# Substitutions in a minibinder against a PepSY domain-containing protein

The target was a PepSY domain-containing protein from a Nitrososphaerota archaeon.

Target sequence: MGYEHSRKEGSSHKQTPGLIDMLRARETTRKFLQQLHSTVIFKDAVLKKNVWEVTMDVGLIEEQLLHVKVDAYTGRILECA

Starting binder sequence: SSSSILRKVAIKALRRKIKIAKKVGNERLVSILEYHLKKLEGESEDVSVEANVLPNGVRFDLKDKKGNSSVRLPRDADLLN

Folding the sequences together gives this model.
Amino acid sequence: MGYEHSRKEGSSHKQTPGLIDMLRARETTRKFLQQLHSTVIFKDAVLKKNVWEVTMDVGLIEEQLLHVKVDAYTGRILECA
Amino acid sequence: SSSSILRKVAIKALRRKIKIAKKVGNERLVSILEYHLKKLEGESEDVSVEANVLPNGVRFDLKDKKGNSSVRLPRDADLLN
Repeated sequence: MGYEHSRKEGSSHKQTPGLIDMLRARETTRKFLQQLHSTVIFKDAVLKKNVWEVTMDVGLIEEQLLHVKVDAYTGRILECA
Repeated sequence: SSSSILRKVAIKALRRKIKIAKKVGNERLVSILEYHLKKLEGESEDVSVEANVLPNGVRFDLKDKKGNSSVRLPRDADLLN
């Protein structure tokens, strides 16, 4: 008799169902790059056609930008350049 | 198209983690990582690599015509503790 049939509050934020948001794409990219680099500084993230294009600075002395493509549905790393 | 790029990334990440594992004396982890590194370095260009970011590290999944294997690289913080 413990079932409670209540709706959770509807979406209270601008979330796209089925896609990871920018913060998750950013953190996914950081965790991936930390396998290779001691410092990882976020620069930019843009969503294009269901792919997050995340830019990170991994340079120690001079800026060294890496561009990582993350699948917005799965969070899988697609490219790193 | 991303798998050959990720093979190079996986090799770099493995080499880095092996260095850390050796420094802290984790010989079991060294043996596991070296096995997979040798597999990647000795395989033809037909080995596909995928990277899956997890809360506790990154798992690289390796596929070739003979079968599948995977290796999880722990976070640096977990290696030092």

All structures and binding effects were computed rather than measured, and they may be mistaken.

1. The S1A + R16S change was predicted to hurt binding severely. Binder R16, in the first helix, had hydrogen-bonded to the backbone of target Q34 and Q35 and rested against target Q35 and L36, whereas binder S1 had no lasting contact. The candidate could not be placed reliably on the target. Serine probably lacked the reach to replace arginine, although neither substitution was tested alone. The starting design remained the running best.

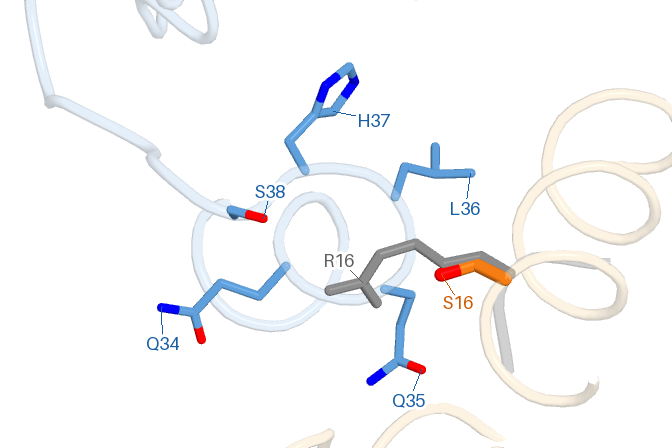
R16S overlaid on the earlier pose, with the old side chain gray, the new one orange and target Q34, Q35 and L36 among the residues in blue. Each close-up shows one of several predicted models, with close polar atoms joined by dashes; only those that persist from model to model count as bonds in the text.

2. I5T + E50Q was modelled as much stronger than the running best. Binder position 5 only grazed target C80 before and after. In the binder's first strand, E50 had formed a salt bridge with target R76, which the neutral Q50 hardly touched. Binder V9 gained packing against target C80, while binder R16 lost its hydrogen bond to target Q34. These contacts did not readily explain the gain. Both substitutions were carried forward.

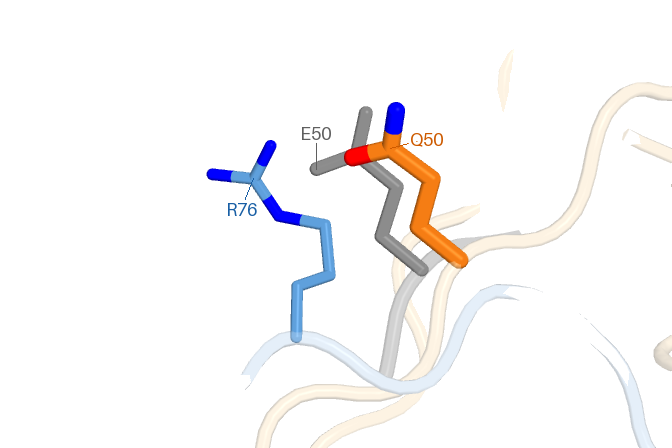
E50Q beside target R76.

3. For T5V + A13I + A51E, the takeaway was that predicted binding deteriorated sharply. Binder A51 had nestled against target F32 and I77, with a main-chain hydrogen bond joining its strand to I77, and binder A13 had met target L36. No dependable complex emerged, and the candidate was dropped. A charged glutamate among nonpolar groups, or a bulky isoleucine at position 13, seemed a likelier cause than the peripheral T5V.

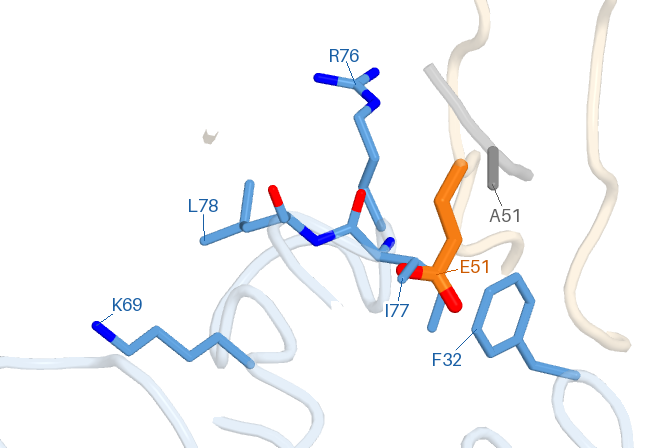
A51E superimposed on the earlier pose, near target F32, R76, I77 and L78.

4. For S2D + A13P + Q50N, computed binding to the target was far lower, and the binding mode became uncertain. Binder S2 had made no persistent contact and Q50 had only brushed target R76, but binder A13 had lain against target L36. Proline lacks the amide hydrogen that a helix needs, so it may have distorted this part of the binding face. The running best stood.

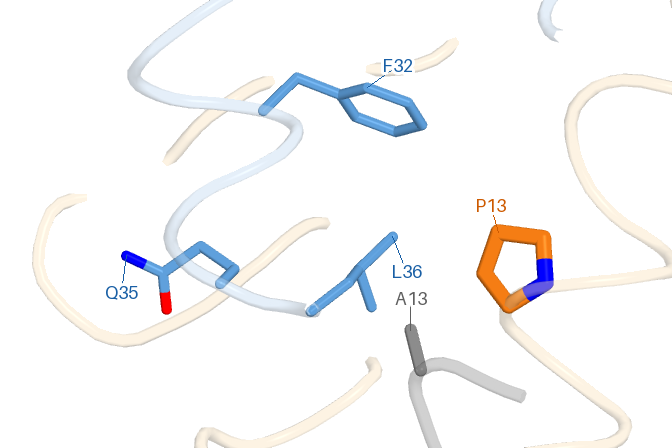
A13P with target F32, Q35 and L36.

5. If V53A + R75H were made, binding would be expected to be badly compromised. Binder V53, in the first strand, had spanned T28, K31 and F32 of the target helix and I77 of the target strand. Binder R75, in a loop, had scarcely reached target Q35. The candidate found no convincing position and was discarded, the likelier explanation being that alanine was too small to fill the valine's place.

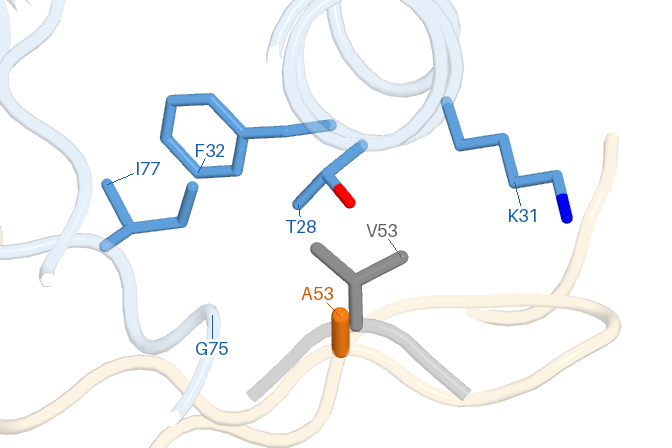
V53A laid over the earlier pose, among target T28, K31, F32 and I77.

6. With Q50V + N52D + N56D, predicted engagement of the target intensified greatly. Binder N52 had hydrogen-bonded to target R76, and D52 now packed against that arginine and formed a salt bridge with it. Binder V50 only skimmed target R76, I77 and L78, and loop position 56 stayed out of steady contact. Binder L6, K12 and A13 gained packing on the target helix, while binder R16, V53 and V58 each lost some packing. The new charge pair and valine's preference for strands were plausible contributors, but could not be separated. All three substitutions entered the running best.

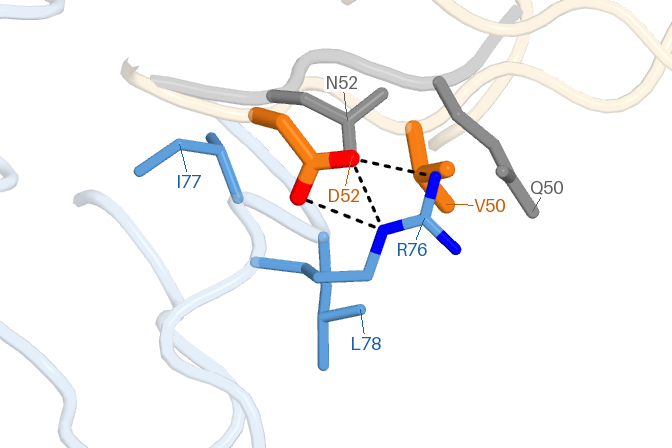
Q50V + N52D alongside target R76, I77 and L78.

7. The K12Y + R16L + V58H change hurt modelled binding badly and left no trustworthy complex. Binder K12 and R16 had both leaned on target L36, and binder V58, in the second strand, on target Q35. A leucine side chain could not reproduce arginine's hydrogen bond to the target Q35 backbone, and the two new rings may have fitted poorly. None of the substitutions was kept.

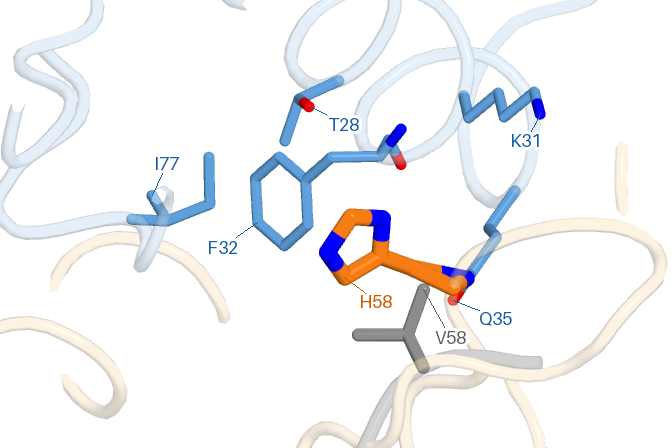
V58H near target T28, K31, F32, Q35 and I77.

8. S2L + V9Q + V50E was predicted to be much weaker than the running best. Binder V9 had packed against target F32 and L36, whereas Q9 met L36 and C80, suggesting that a polar amide was a poor partner for the aromatic ring. Binder position 2 loosened its contact with target E79. Binder E50 restored a salt bridge to target R76, but neither this nor added packing elsewhere rescued the candidate.

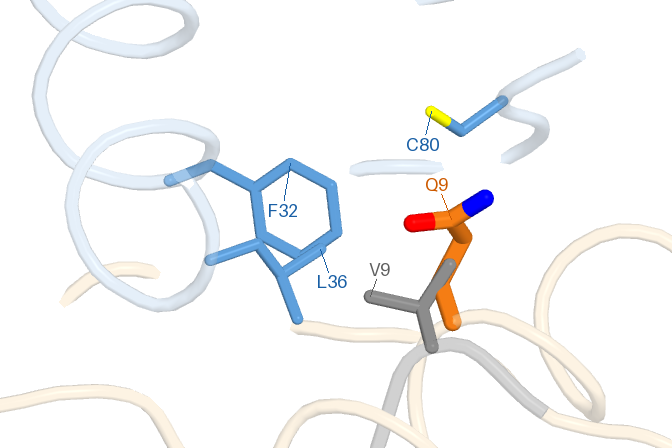
V9Q facing target F32, L36 and C80.

9. The result for L6I + D52N was a steep deterioration in computed binding. Binder L6, in the first helix, had touched target F32, I77, L78 and E79. Isoleucine, which branches closer to the backbone, kept the strand contacts but missed F32. At binder position 52, the salt bridge to target R76 reverted to a hydrogen bond. Either loss could have mattered, however conservative the substitutions looked, and both were set aside.

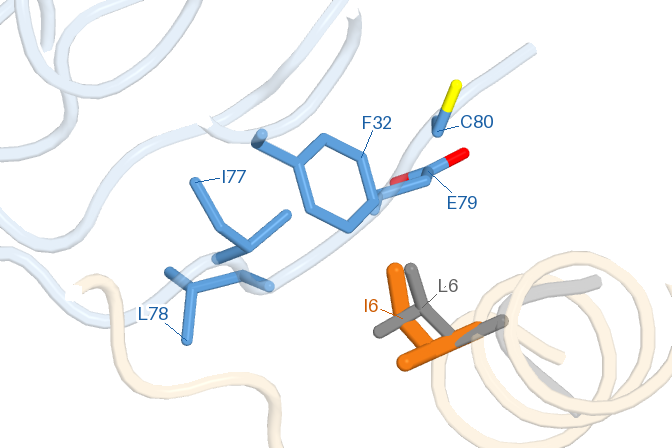
L6I with target F32, I77, L78 and E79.

10. For L6Q + D52A, predicted binding was far lower, with no well-defined placement on the target. Glutamine put a polar group where binder L6 had covered target F32 and I77, and alanine removed the carboxylate that had paired with target R76. Nonpolar packing and charge pairing had probably both suffered. The running best was unchanged.

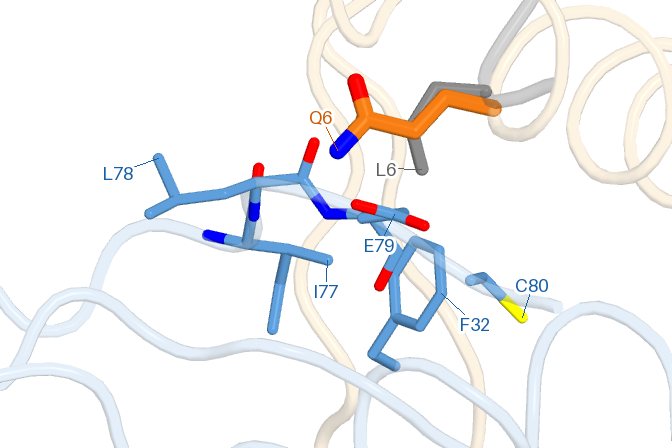
L6Q overlaid on the earlier pose, beside target F32, I77, L78 and E79.

11. If R16L + K17L + F60W were made, binding would be severely compromised, according to the prediction. Binder R16 and K17 had both hydrogen-bonded to target Q35, which leucine side chains cannot do. Binder F60, in the second strand, had rested on target F32, where tryptophan may have been too large. No reliable structure was available to distinguish these explanations, and the candidate was rejected.

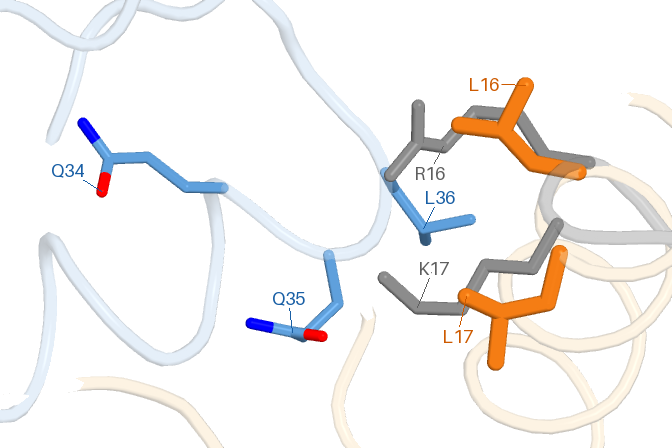
R16L + K17L superimposed on the earlier pose, with target Q34, Q35 and L36.

12. Modelled engagement by the A13G + K17L variant waned greatly, and its position on the target was unresolved. Glycine removed the methyl group with which binder A13 had touched target Q35 and L36, and may also have loosened the helix. Leucine removed the amino group through which binder K17 had bonded to target Q35. Neither substitution was retained.

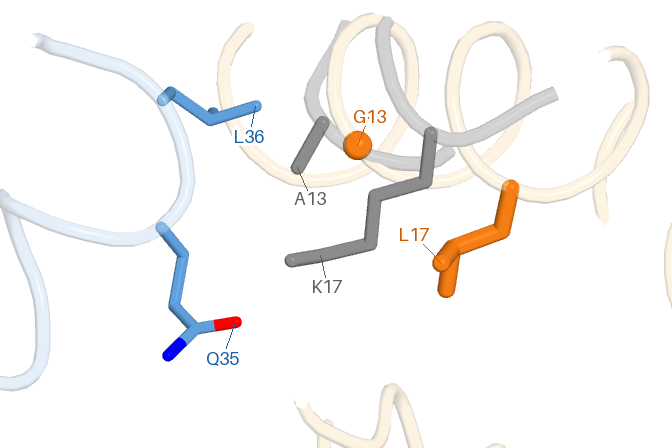
A13G + K17L next to target Q35 and L36.

13. The V9A + V50W change was computed to hurt binding substantially. Shortened to alanine, binder position 9 hardly reached target F32 and L36. Binder W50 lay against target R76, and binder T5 gained a hydrogen bond to the backbone of target C80, yet the candidate was not kept. Poorer coverage of the nonpolar patch may have outweighed such gains, although tryptophan could have carried its own cost.

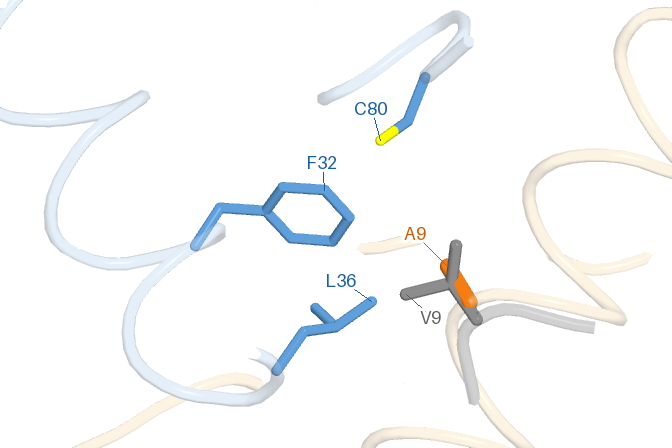
V9A opposite target F32, L36 and C80.

14. Against the running best, V9E + A13K was predicted to be far weaker. Binder E9 retained contact with target L36 but lost F32, and binder K13 only grazed target Q35. The hydrogen bonds from binder R16 and K17 to target Q35 also disappeared, as did the packing of binder K12 on target L36. Larger, charged side chains facing a nonpolar surface had apparently unsettled the neighbouring contacts of the helix. The candidate was dropped.

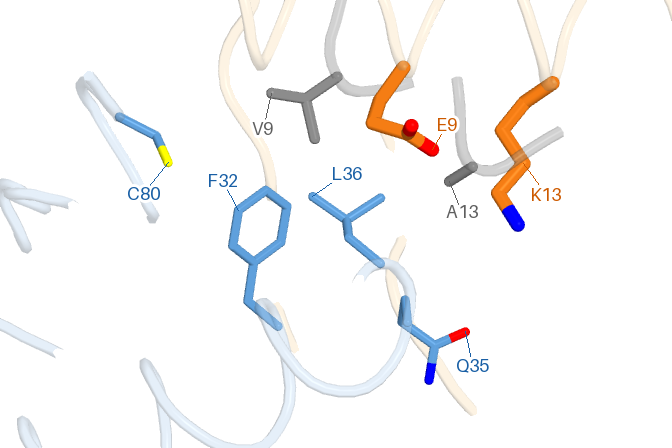
V9E + A13K with target F32, Q35, L36 and C80.

15. For R16S + K17Y + L73M, the finding was that expected binding deteriorated drastically, with no credible bound arrangement. Binder L73, in the third strand, had made only glancing contact with target Q35, so the loss of the hydrogen bonds from binder R16 and K17 to that residue was the likelier cause. Serine and tyrosine can also donate hydrogen bonds, but differ in reach and charge. The running best stood.

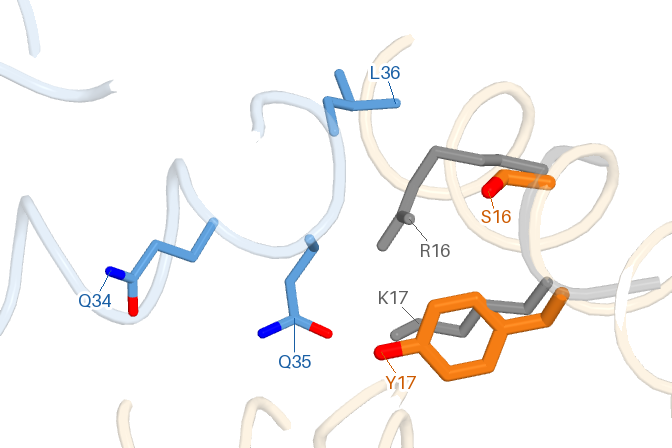
R16S + K17Y laid over the earlier pose, near target Q34, Q35 and L36.

16. For A51N + D52Q + V58F, modelled binding was much lower, and the candidate could not be positioned with confidence. Asparagine brought polar bulk to where binder A51 had sat against target F32 and I77. Glutamine removed the charge facing target R76, and phenylalanine may have crowded target Q35. Any of these could have been responsible, and none was carried forward.

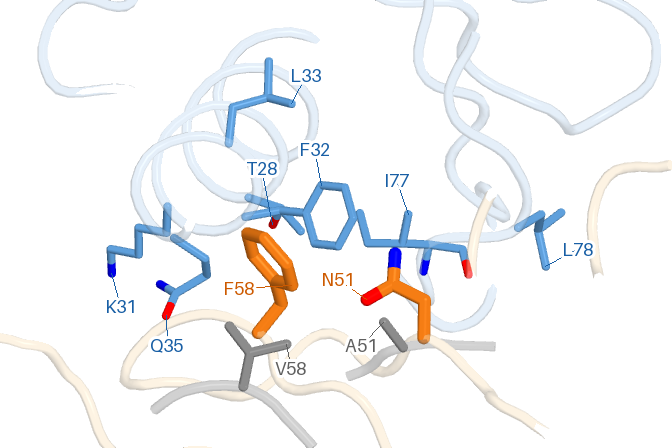
A51N + V58F overlaid on the earlier pose, among target residues including K31, F32, Q35 and I77.

17. If L6I + F60D were made, binding would be expected to suffer heavily. Binder L6 and F60 had both packed against target F32, and isoleucine had already missed that ring in candidate 9. Aspartate additionally replaced an aromatic partner with a small charged group, perhaps disturbing the binder's own fold too. No dependable complex was obtained, and the pair was discarded.

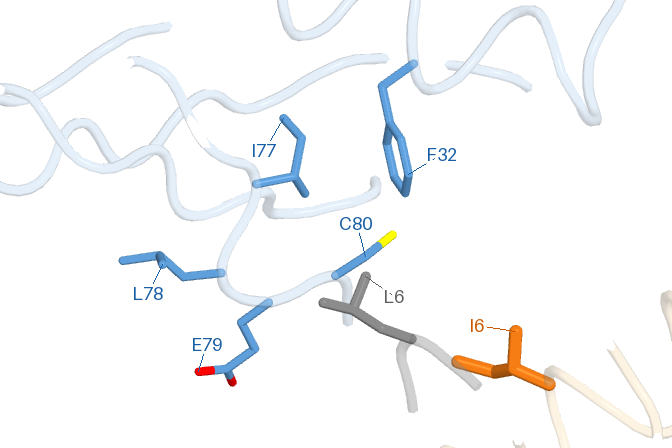
L6I superimposed on the earlier pose, near target F32, I77, L78 and E79.

18. With R16Y + V53L, predicted engagement waned sharply, leaving the binding mode undefined. Tyrosine probably could not mimic the hydrogen bond from binder R16 to the target Q35 backbone. Leucine kept binder position 53 nonpolar, but its longer shape may not have fitted against target T28, K31 and F32. Neither substitution was adopted.

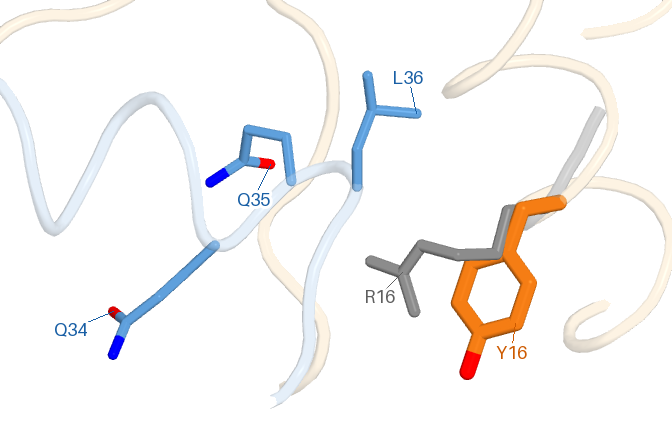
R16Y laid over the earlier pose, beside target Q34, Q35 and L36.

The best design overall was candidate 6, which differed from the start by I5T + E50V + N52D + N56D. It was predicted to bind far better than the starting design, through a confidently modelled interface.

Final binder sequence: SSSSTLRKVAIKALRRKIKIAKKVGNERLVSILEYHLKKLEGESEDVSVVADVLPDGVRFDLKDKKGNSSVRLPRDADLLN

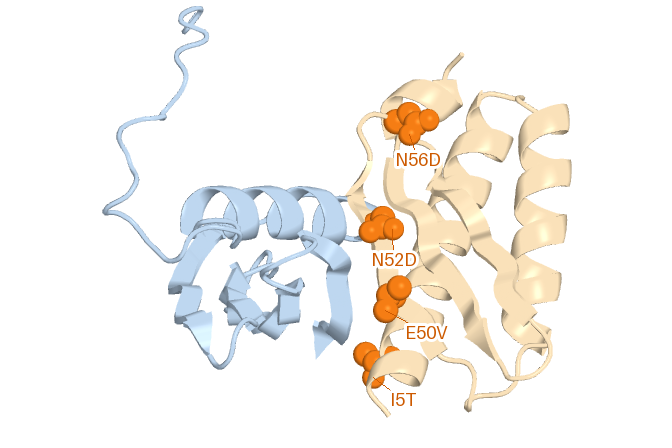
The whole final complex, with the target pale blue, the binder pale orange and the side chains that differ from the start as orange spheres.

The predictions favored a closely fitted nonpolar surface over target F32, L36 and I77. The binder supplied it with L6, V9 and A13 on its first helix and A51, V53 and F60 on its strands, with alanine preferred at 13 and 51 and valine at 9 and 53. Around this core, they favored the main-chain hydrogen bond from binder A51 to target I77, the long donors R16 and K17 directed at target Q35, and a compact V58 beside that same residue. Opposite target R76, the preferred binder combined aspartate at 52 with an uncharged valine at 50, so the placement of a salt bridge seemed to matter more than its mere presence.

Because every candidate combined substitutions, these preferences for single positions remained inferences. With that caution, the predictions favored avoiding polar or charged groups in the binder's nonpolar patch, changes to the size or branching of its side chains there, proline or glycine at position 13, and the replacement of R16, K17 or D52.